Target: ribosomal protein eL8/eL30/eS12/Gadd45 domain-containing protein, from Populus.

Target sequence: MVTAKKTKKTHESINNRLALVMKSGKYTLGYKTVLKSLRSSKGKLILLSNNCPPLRKSEIEYYAMLAKVGVHHYNGNNVDLGTACGKYFRVSCLSIVDAGDSDIIKTVPGDH

Starting nanobody (VHH), numbered sequentially along the chain: EVQLVESGGGLVQPGGSLRLSCAASGFTFGISIMGWFRQAPGQEREFVALIMSDSDRTDYSDSARGRFTISRDNAKNTVYLQMNSLKPEDTGVYFCAALVRVPGSGGWYSIYWGQGTQVTVSS

Predicted starting complex, target first:
Amino acid sequence: MVTAKKTKKTHESINNRLALVMKSGKYTLGYKTVLKSLRSSKGKLILLSNNCPPLRKSEIEYYAMLAKVGVHHYNGNNVDLGTACGKYFRVSCLSIVDAGDSDIIKTVPGDH
Amino acid sequence: EVQLVESGGGLVQPGGSLRLSCAASGFTFGISIMGWFRQAPGQEREFVALIMSDSDRTDYSDSARGRFTISRDNAKNTVYLQMNSLKPEDTGVYFCAALVRVPGSGGWYSIYWGQGTQVTVSS
Repeated sequence: MVTAKKTKKTHESINNRLALVMKSGKYTLGYKTVLKSLRSSKGKLILLSNNCPPLRKSEIEYYAMLAKVGVHHYNGNNVDLGTACGKYFRVSCLSIVDAGDSDIIKTVPGDH
Repeated sequence: EVQLVESGGGLVQPGGSLRLSCAASGFTFGISIMGWFRQAPGQEREFVALIMSDSDRTDYSDSARGRFTISRDNAKNTVYLQMNSLKPEDTGVYFCAALVRVPGSGGWYSIYWGQGTQVTVSS
């Protein structure tokens, strides 16, 4: 269990915002559905695990640029991101379609 | 202090050509995805062209394909848009864009925009 104040607060802030998306919003998990969400203009923010395969990361960033959507490189691997999503499977990438009650999209730096 | 500064816009007759430049600073240019977007009055900003850093891969909107060429010079931190066979429909403000790691953010990447350069295609 990680209890360091700075580390815990940083992970809890992002993880808490993501958990609220999972409870109250709309999202898709996995490479193919993330790309589909970007091509259909439904994805609003992309998260990538730190071990997302480089070719997949490049393709996702390519489509994020086309869709004018920000990307967060999550400080954790696909096990950590999966756990943050409330899943017992690995998640290397996800797309937030509707943040629901979460302010995760409003806190994207450098955008507005 | 990410900065993107466009130049090369102007007034041109239909069928003419222009070359836009975008000088970039404040980030690692050679690993950044760069692009050009445009906005006509009363319309949303639309995609024109995109160039990737890691594969030198390019893509274009349907309206730009075959007429426009995006390129980059990593030594000069500059991206270009060569526009040929210009049409009145190409009129608008052209924005340079980059997908860039936000300084001090710890992993957030956002799209940064230049101020734009006006392109006017009219008789």

All structures and binding calls here came from prediction, and none was measured.

## Design 1: Asp59 to Gly

Asp59 to Gly, in the binder's CDR2: a probable wash for predicted binding. The aspartate had hydrogen-bonded to target Tyr62 and rested against it, whereas glycine only grazed that helix residue. The lost hydrogen bond apparently added little net stability, as is common for polar groups that water can also satisfy. The starting nanobody remained the parent, the best design so far and the basis for the next substitution.

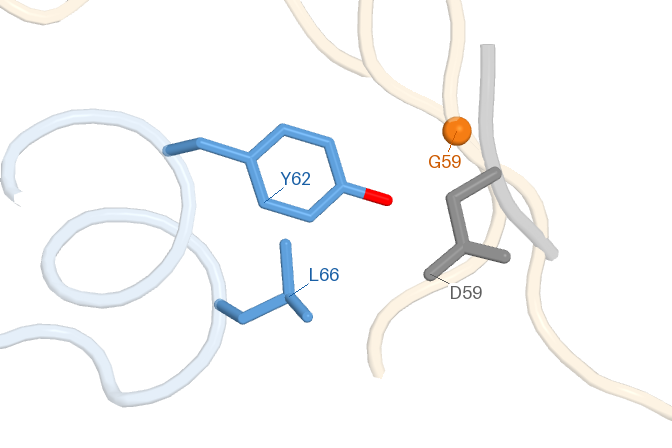
Binder Asp59 (gray) to Gly (orange), with target Tyr62 and Leu66 in blue. Dashes in these pictures mark polar contacts in a single prediction; some don't hold up in repeat predictions, and the text doesn't count them.

## Design 2: Tyr109 to Leu

Following Tyr109 to Leu in CDR3, the modelled complex was more stable. Leucine kept the backbone hydrogen bond with target Val71 and the packing on Val71 and His73, and also reached Glu61 on the target helix. Elsewhere, binder Arg101 gained a hydrogen bond to target His73, and binder Ile111 met target Val69. A compact aliphatic side chain may have fitted between strand and helix better than a ring. This design became the parent.

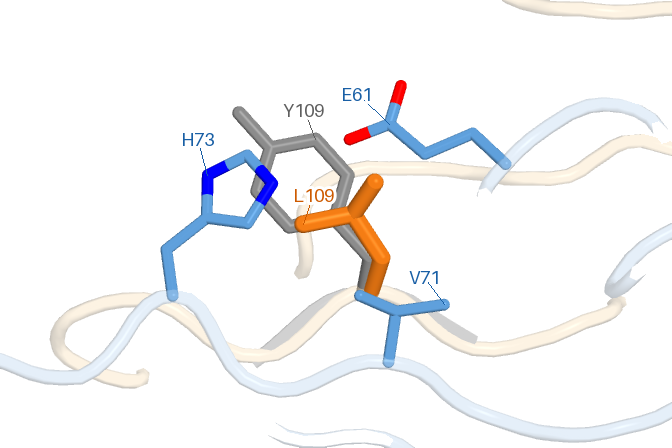
Tyr109 to Leu, with target Glu61, Val71 and His73.

## Design 3: Ser105 to Phe

The call for Ser105 to Phe in CDR3: predicted binding was up. Both residues lay against target Pro109, but a phenyl ring offers proline much more nonpolar surface, which may explain the gain. The backbone of binder Gly107 also picked up a hydrogen bond to target His72, while the new Arg101 and Ile111 contacts from design 2 disappeared. Phe105 was carried forward with Leu109.

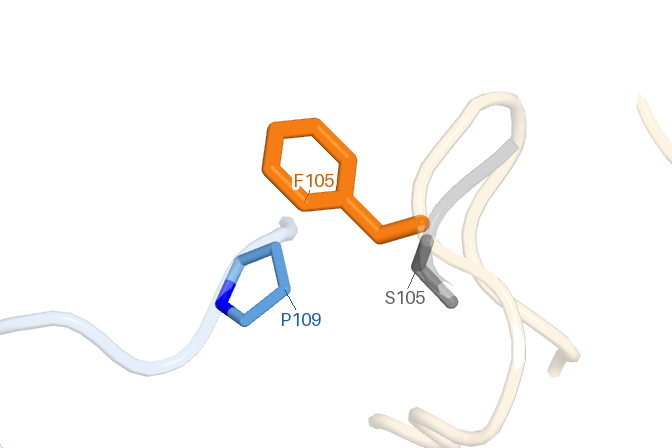
Ser105 to Phe, beside target Pro109.

## Design 4: Phe105 to Leu

With Phe105 to Leu in place, computed binding was weaker than for the parent. Leucine still touched target Pro109, and the hydrogen bond from binder Arg101 to target His73 returned without rescuing the design. Since phenylalanine outdid both serine and leucine, this position seemed to reward a broad aromatic face beyond simple hydrophobicity. Phe105 stayed.

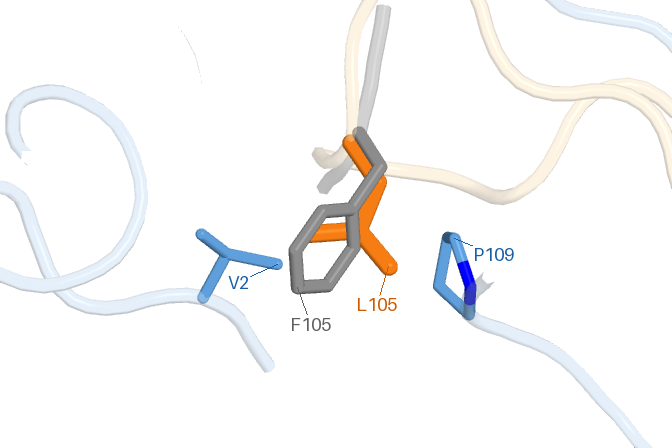
Phe105 to Leu, with target Val2 and Pro109.

## Design 5: Val102 to Thr

Against the parent, the CDR3 variant Val102 to Thr lost on predicted affinity. Valine had covered target Pro109 and Gly110, while threonine held only Pro109. The two side chains are similar in shape, so the likely cost was putting a hydroxyl where a methyl group had suited this nonpolar stretch of loop. Val102 was retained.

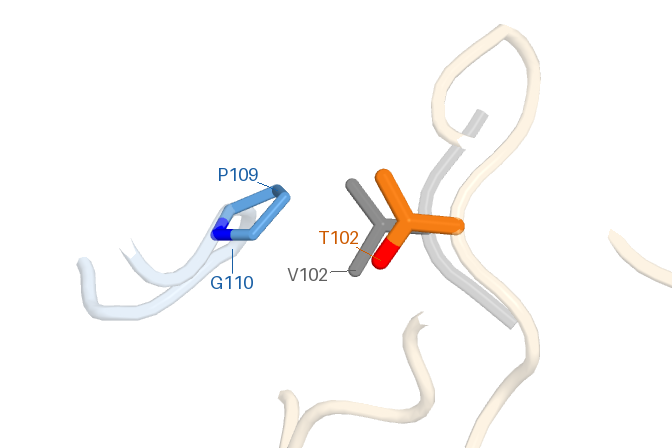
Val102 to Thr, with target Pro109 and Gly110.

## Design 6: Leu99 to Lys

Leu99 to Lys, in CDR3: a large predicted impairment. Leucine had leaned on target Glu61. Although lysine might have been expected to pair with that acid, the variant could not be placed reliably on the target, leaving no new contacts to interpret. One possibility was that the site was too enclosed to accept a charge stripped of its water. The parent was unchanged.

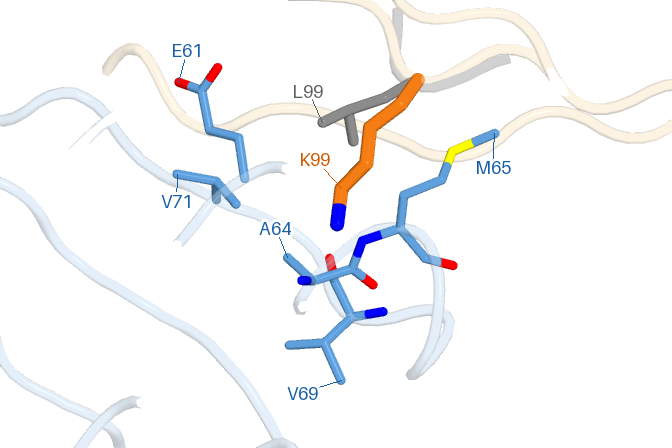
Leu99 to Lys, with the variant laid onto the parent's pose near target Glu61, Ala64, Met65, Val69 and Val71.

## Design 7: Trp108 to Ile

Following Trp108 to Ile in CDR3, the predicted complex was far less stable. Tryptophan had spanned target Ile14, Leu45, His72, Val108 and Pro109 and hydrogen-bonded to His72. Isoleucine kept only the packing on His72, and the backbone bond from binder Gly107 to that histidine also went. A new contact between binder Arg57 and target Tyr62 did not compensate. The indole appeared to fill a wide hydrophobic site that a smaller side chain could not bridge, and Trp108 was kept.

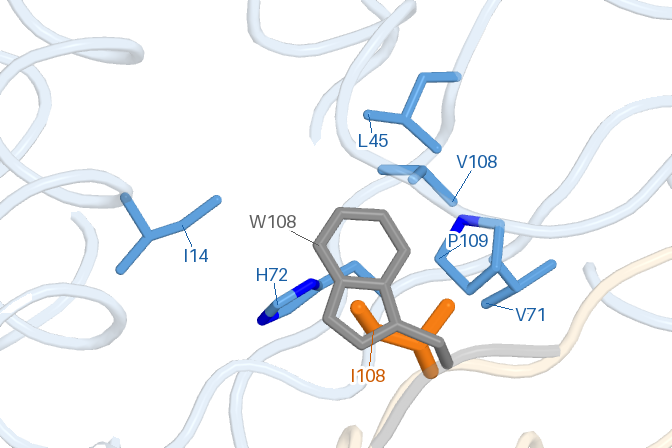
Trp108 to Ile, among target Ile14, Leu45, Val71, His72, Val108 and Pro109.

## Design 8: Ile33 to Asn

The call for Ile33 to Asn in CDR1: modelled binding was sharply down. Isoleucine had sat against Glu61 and Met65, one turn apart on the target helix, and asparagine hardly reached either. Binder Leu50 gained contact with target Met65, but that was not enough. A polar amide was probably a poor cover for methionine and the aliphatic stem of glutamate. The substitution was dropped.

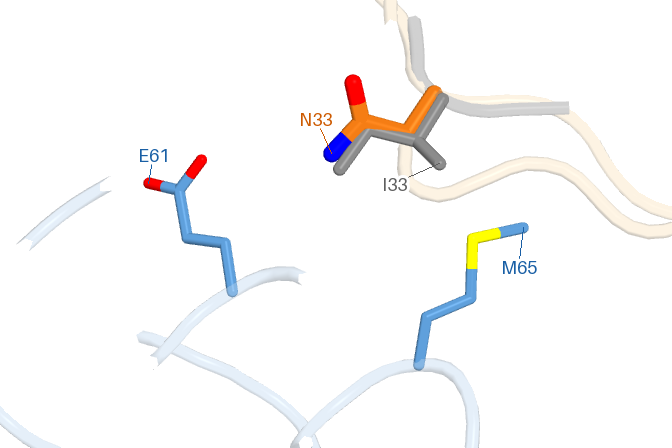
Ile33 to Asn, with target Glu61 and Met65.

## Design 9: Asp59 to Tyr

With Asp59 to Tyr in place in CDR2, predicted binding was much weaker than for the parent. Aspartate had hydrogen-bonded to target Tyr62, but the variant gave no dependable binding mode, so contacts could not explain the result. Because glycine had been tolerated here, the added bulk was a likelier cause than the loss of the acid. Asp59 stayed.

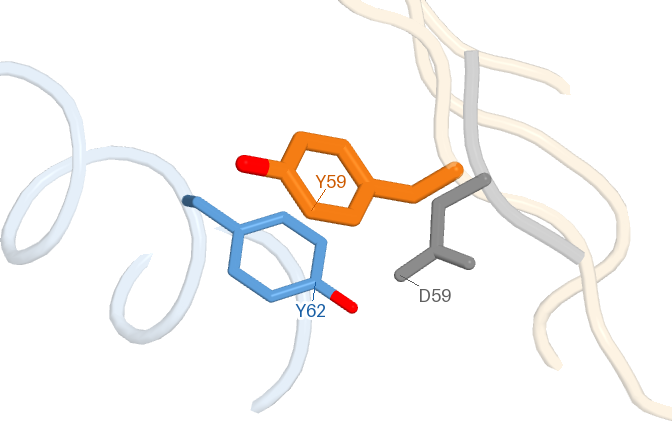
Asp59 to Tyr, beside target Tyr62.

## Design 10: Arg57 to His

Against the parent, the CDR2 variant Arg57 to His lost heavily on computed affinity. Arginine had formed a salt bridge with target Glu59, whereas histidine found no consistent partner. Being shorter and mostly uncharged at neutral pH, it presumably lacked both the reach and the charge for that pairing. Arg57 was retained.

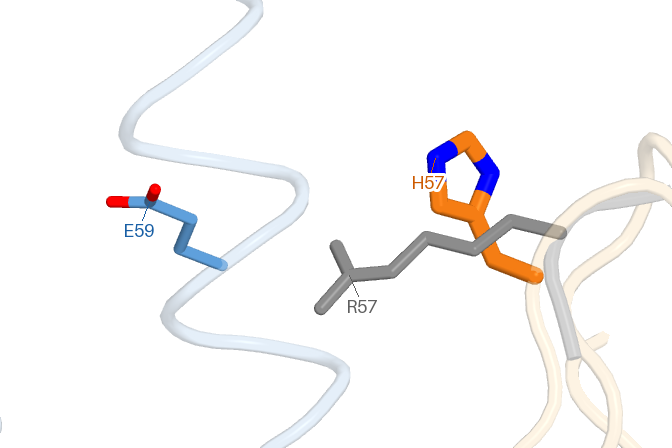
Arg57 to His, with target Glu59.

## Design 11: Gly107 to Tyr

Gly107 to Tyr, in CDR3: a probable improvement in modelled binding. Tyrosine preserved the backbone hydrogen bonds to target His72 and His73, and its side chain both packed against His73 and hydrogen-bonded to it.

The surrounding contacts shifted too. Binder Phe105 left target Pro109 for Ile14 and gained a backbone hydrogen bond to target His72, and binder Leu50 met target Met65. Binder Leu99 lost its contact with target Glu61, and binder Trp108 its hydrogen bond to His72. Laying a ring over an already paired strand plausibly supplied the gain, though the rearrangement may have contributed. Tyr107 joined Phe105 and Leu109 in the new parent.

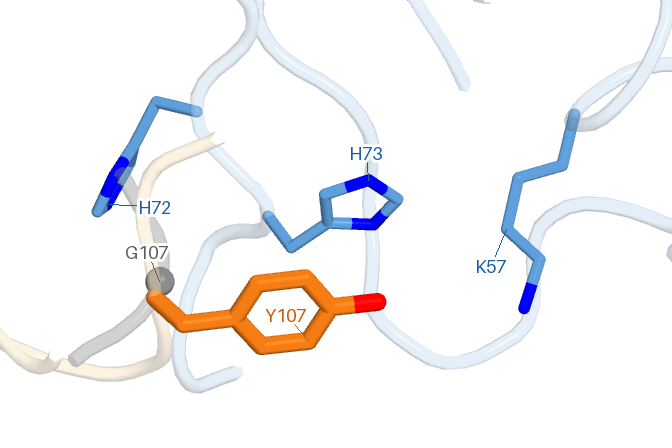
Gly107 to Tyr, with target Lys57, His72 and His73.

## Design 12: Gly106 to Arg

Following Gly106 to Arg in CDR3, the computed complex was less stable. Glycine had only brushed target His73, Tyr74 and Asn75, and arginine made no lasting contact. Neighboring binder Phe105 returned to target Pro109, giving up Ile14, Tyr74 and its backbone bond to His72. New contacts from binder Val102 to target Gly110 and from binder Tyr107 to target Asn75 did not offset this. Glycine may have allowed the loop shape that seated Phe105, and it was kept.

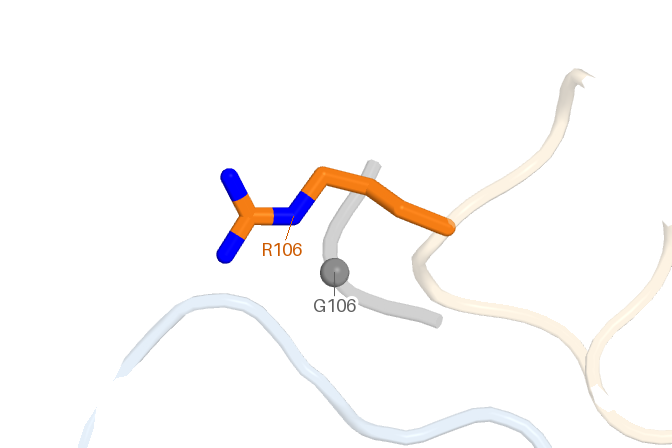
Gly106 to Arg, with the parent binder laid onto the new pose and no target residue close enough to draw.

## Design 13: Leu109 to Phe

The call for Leu109 to Phe: predicted binding was down. Phenylalanine maintained the backbone bond with target Val71 and the contact with Glu61, but lost leucine's packing on target His73. Both aromatic residues at this position had now fared worse than leucine, suggesting that the rigid ring, more than tyrosine's hydroxyl, was the poor fit. Leu109 stayed.

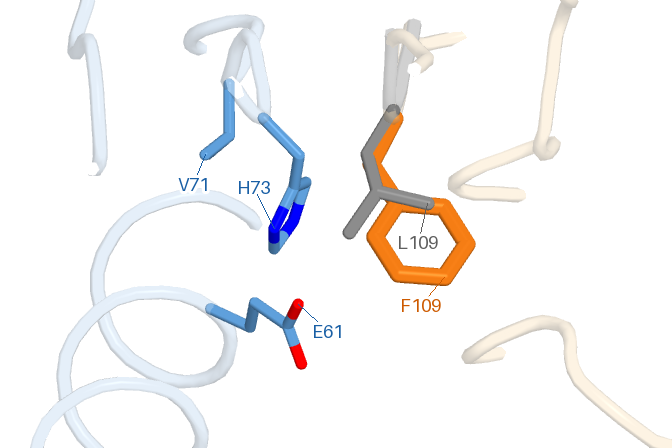
Leu109 to Phe, with target Glu61, Val71 and His73.

## Design 14: Ser110 to Leu

With Ser110 to Leu in place in CDR3, expected binding was about the same as for the parent. Serine had touched target Pro109 and hydrogen-bonded to its backbone. Leucine settled against target Val108 instead, and binder Tyr112 lost its packing on target Gly110. The new hydrophobic contact seemed roughly to repay what was given up. The parent kept Ser110.

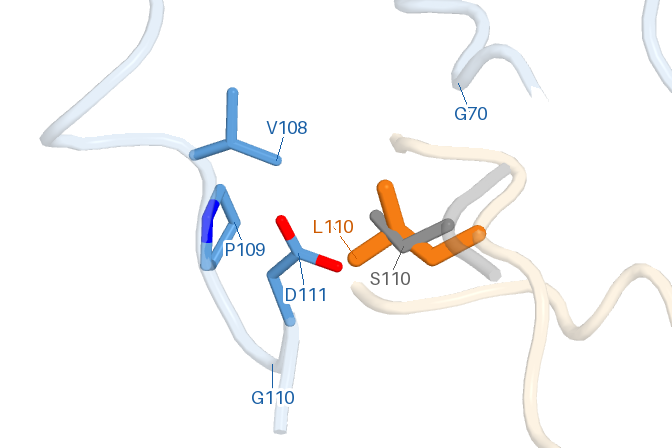
Ser110 to Leu, with target Gly70 and Val108 through Asp111.

## Design 15: Gly104 to Leu

Against the parent, the CDR3 variant Gly104 to Leu lost by a wide margin on predicted affinity. Glycine had made only glancing contact with target His72, and leucine did no more than skim target Thr7 and His72. Binder Trp108 even regained its hydrogen bond to His72, so the contacts did not explain the loss. The loop may have needed backbone angles that are comfortable only for glycine. Gly104 was retained.

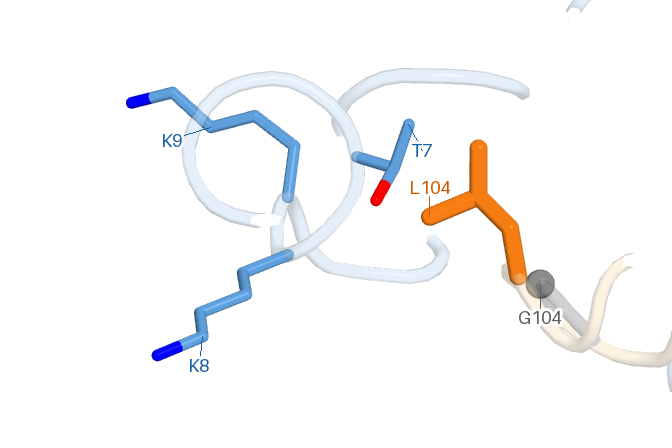
Gly104 to Leu, near target Thr7, Lys8 and Lys9.

## Design 16: Tyr107 to Phe

Tyr107 to Phe: a probable wash in computed binding. Removing the hydroxyl cost the side-chain hydrogen bond to target His73, while the ring packing and the backbone bonds to target His72 and His73 survived. The gain in design 11 therefore seemed to owe little to the hydroxyl and more to the ring. The parent kept Tyr107.

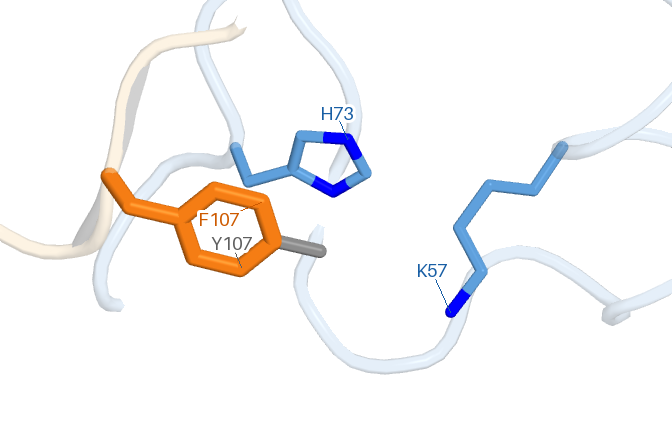
Tyr107 to Phe, with target Lys57 and His73.

## Design 17: Met52 to Tyr

Following Met52 to Tyr in CDR2, the modelled complex was much less stable. Methionine had nestled against target Tyr62, which the new tyrosine scarcely met. Binder Ile33 also lost target Glu61, and binder Leu50 lost target Leu66. These losses along one helix suggested that a stiff ring could not adapt as methionine had, and disturbed its neighbors' packing. The substitution was dropped.

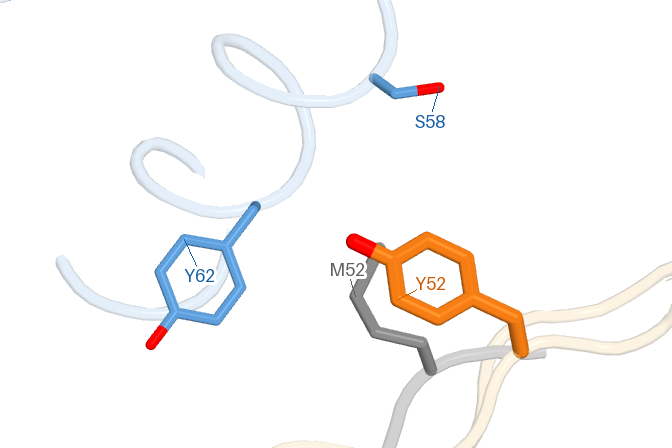
Met52 to Tyr, with target Ser58 and Tyr62.

## Design 18: Ile111 to Glu

The call for Ile111 to Glu in CDR3: predicted binding was steeply down. Isoleucine had lain along target Lys68 and made a backbone hydrogen bond with target Asp111. The variant's placement was too uncertain to read contacts from. Glutamate might have paired with the lysine, but lost nonpolar packing or repulsion from the target aspartate could have outweighed that. Ile111 stayed.

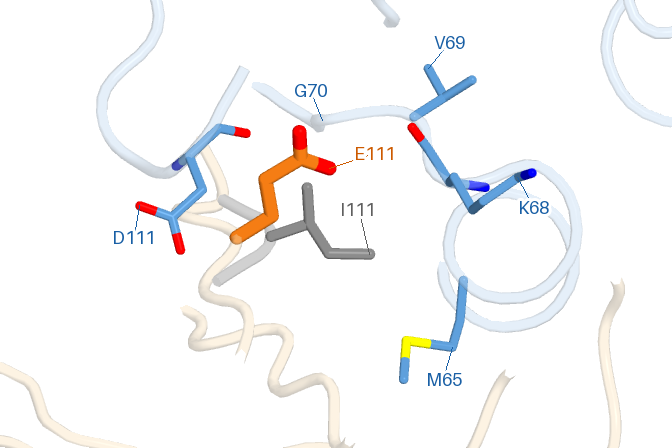
Ile111 to Glu, with the variant laid onto the parent's pose near target Met65, Lys68, Val69, Gly70 and Asp111.

## Design 19: Tyr112 to Gly

With Tyr112 to Gly in place in CDR3, computed binding was far weaker than for the parent. Tyrosine had covered target Gly110 and hydrogen-bonded to its backbone. No trustworthy arrangement emerged for the variant, so the cause remained uncertain. Glycine removed the side chain facing that target loop and may also have loosened the base of CDR3. Tyr112 was kept.

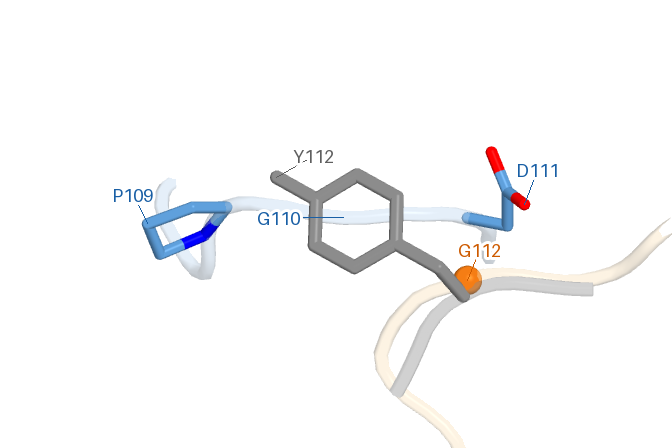
Tyr112 to Gly, with the variant laid onto the parent's pose near target Pro109, Gly110 and Asp111.

## The best design and what the predictions favored

Design 11 was the best overall, carrying Ser105 to Phe, Gly107 to Tyr and Tyr109 to Leu. Its predicted binding was far better than that of the starting nanobody, and its interface was modelled with confidence.

Final sequence: EVQLVESGGGLVQPGGSLRLSCAASGFTFGISIMGWFRQAPGQEREFVALIMSDSDRTDYSDSARGRFTISRDNAKNTVYLQMNSLKPEDTGVYFCAALVRVPGFGYWLSIYWGQGTQVTVSS

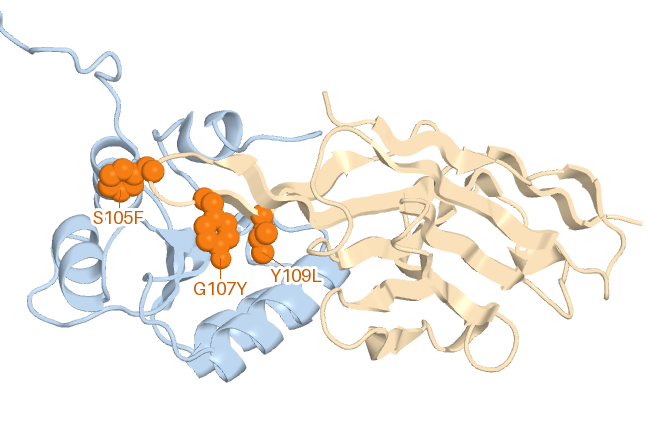
The whole final complex, with the target pale blue, the binder pale orange and the substituted side chains Phe105, Tyr107 and Leu109 as orange spheres.

The predictions favored a CDR3 that paired its backbone with the target strand at Val71 and His73 and surrounded that pairing with well-fitted hydrophobic side chains. On the binder, this meant phenylalanine at 105, tyrosine or phenylalanine at 107, and leucine in preference to a ring at 109. Binder Trp108 appeared to anchor the loop across target Ile14, Leu45, His72, Val108 and Pro109. Binder Val102, Ile111 and Tyr112 were favored along target Lys68 and the loop from Pro109 to Asp111.

Against the target helix bearing Glu61, Tyr62 and Met65, the predictions preferred nonpolar, nonaromatic binder residues: Ile33, Met52 and Leu99. They also preferred a long cation at binder 57, although neither Arg57 nor Leu99 held a steady contact in the final model. Binder Leu50 and the framework residues Phe37, Arg45, Phe47 and Trp113 contacted the target around Leu66 and Lys68, but were never varied.

Binder position 59 tolerated glycine and position 110 tolerated leucine, neither with a gain. The predictions disfavored polar or charged replacements at binder 33, 99, 102 and 111, even near an opposite charge. They also went against smaller side chains at 105, 108 and 112, tyrosine at 52 or 59, and bulky replacements for the loop glycines at 104 and 106.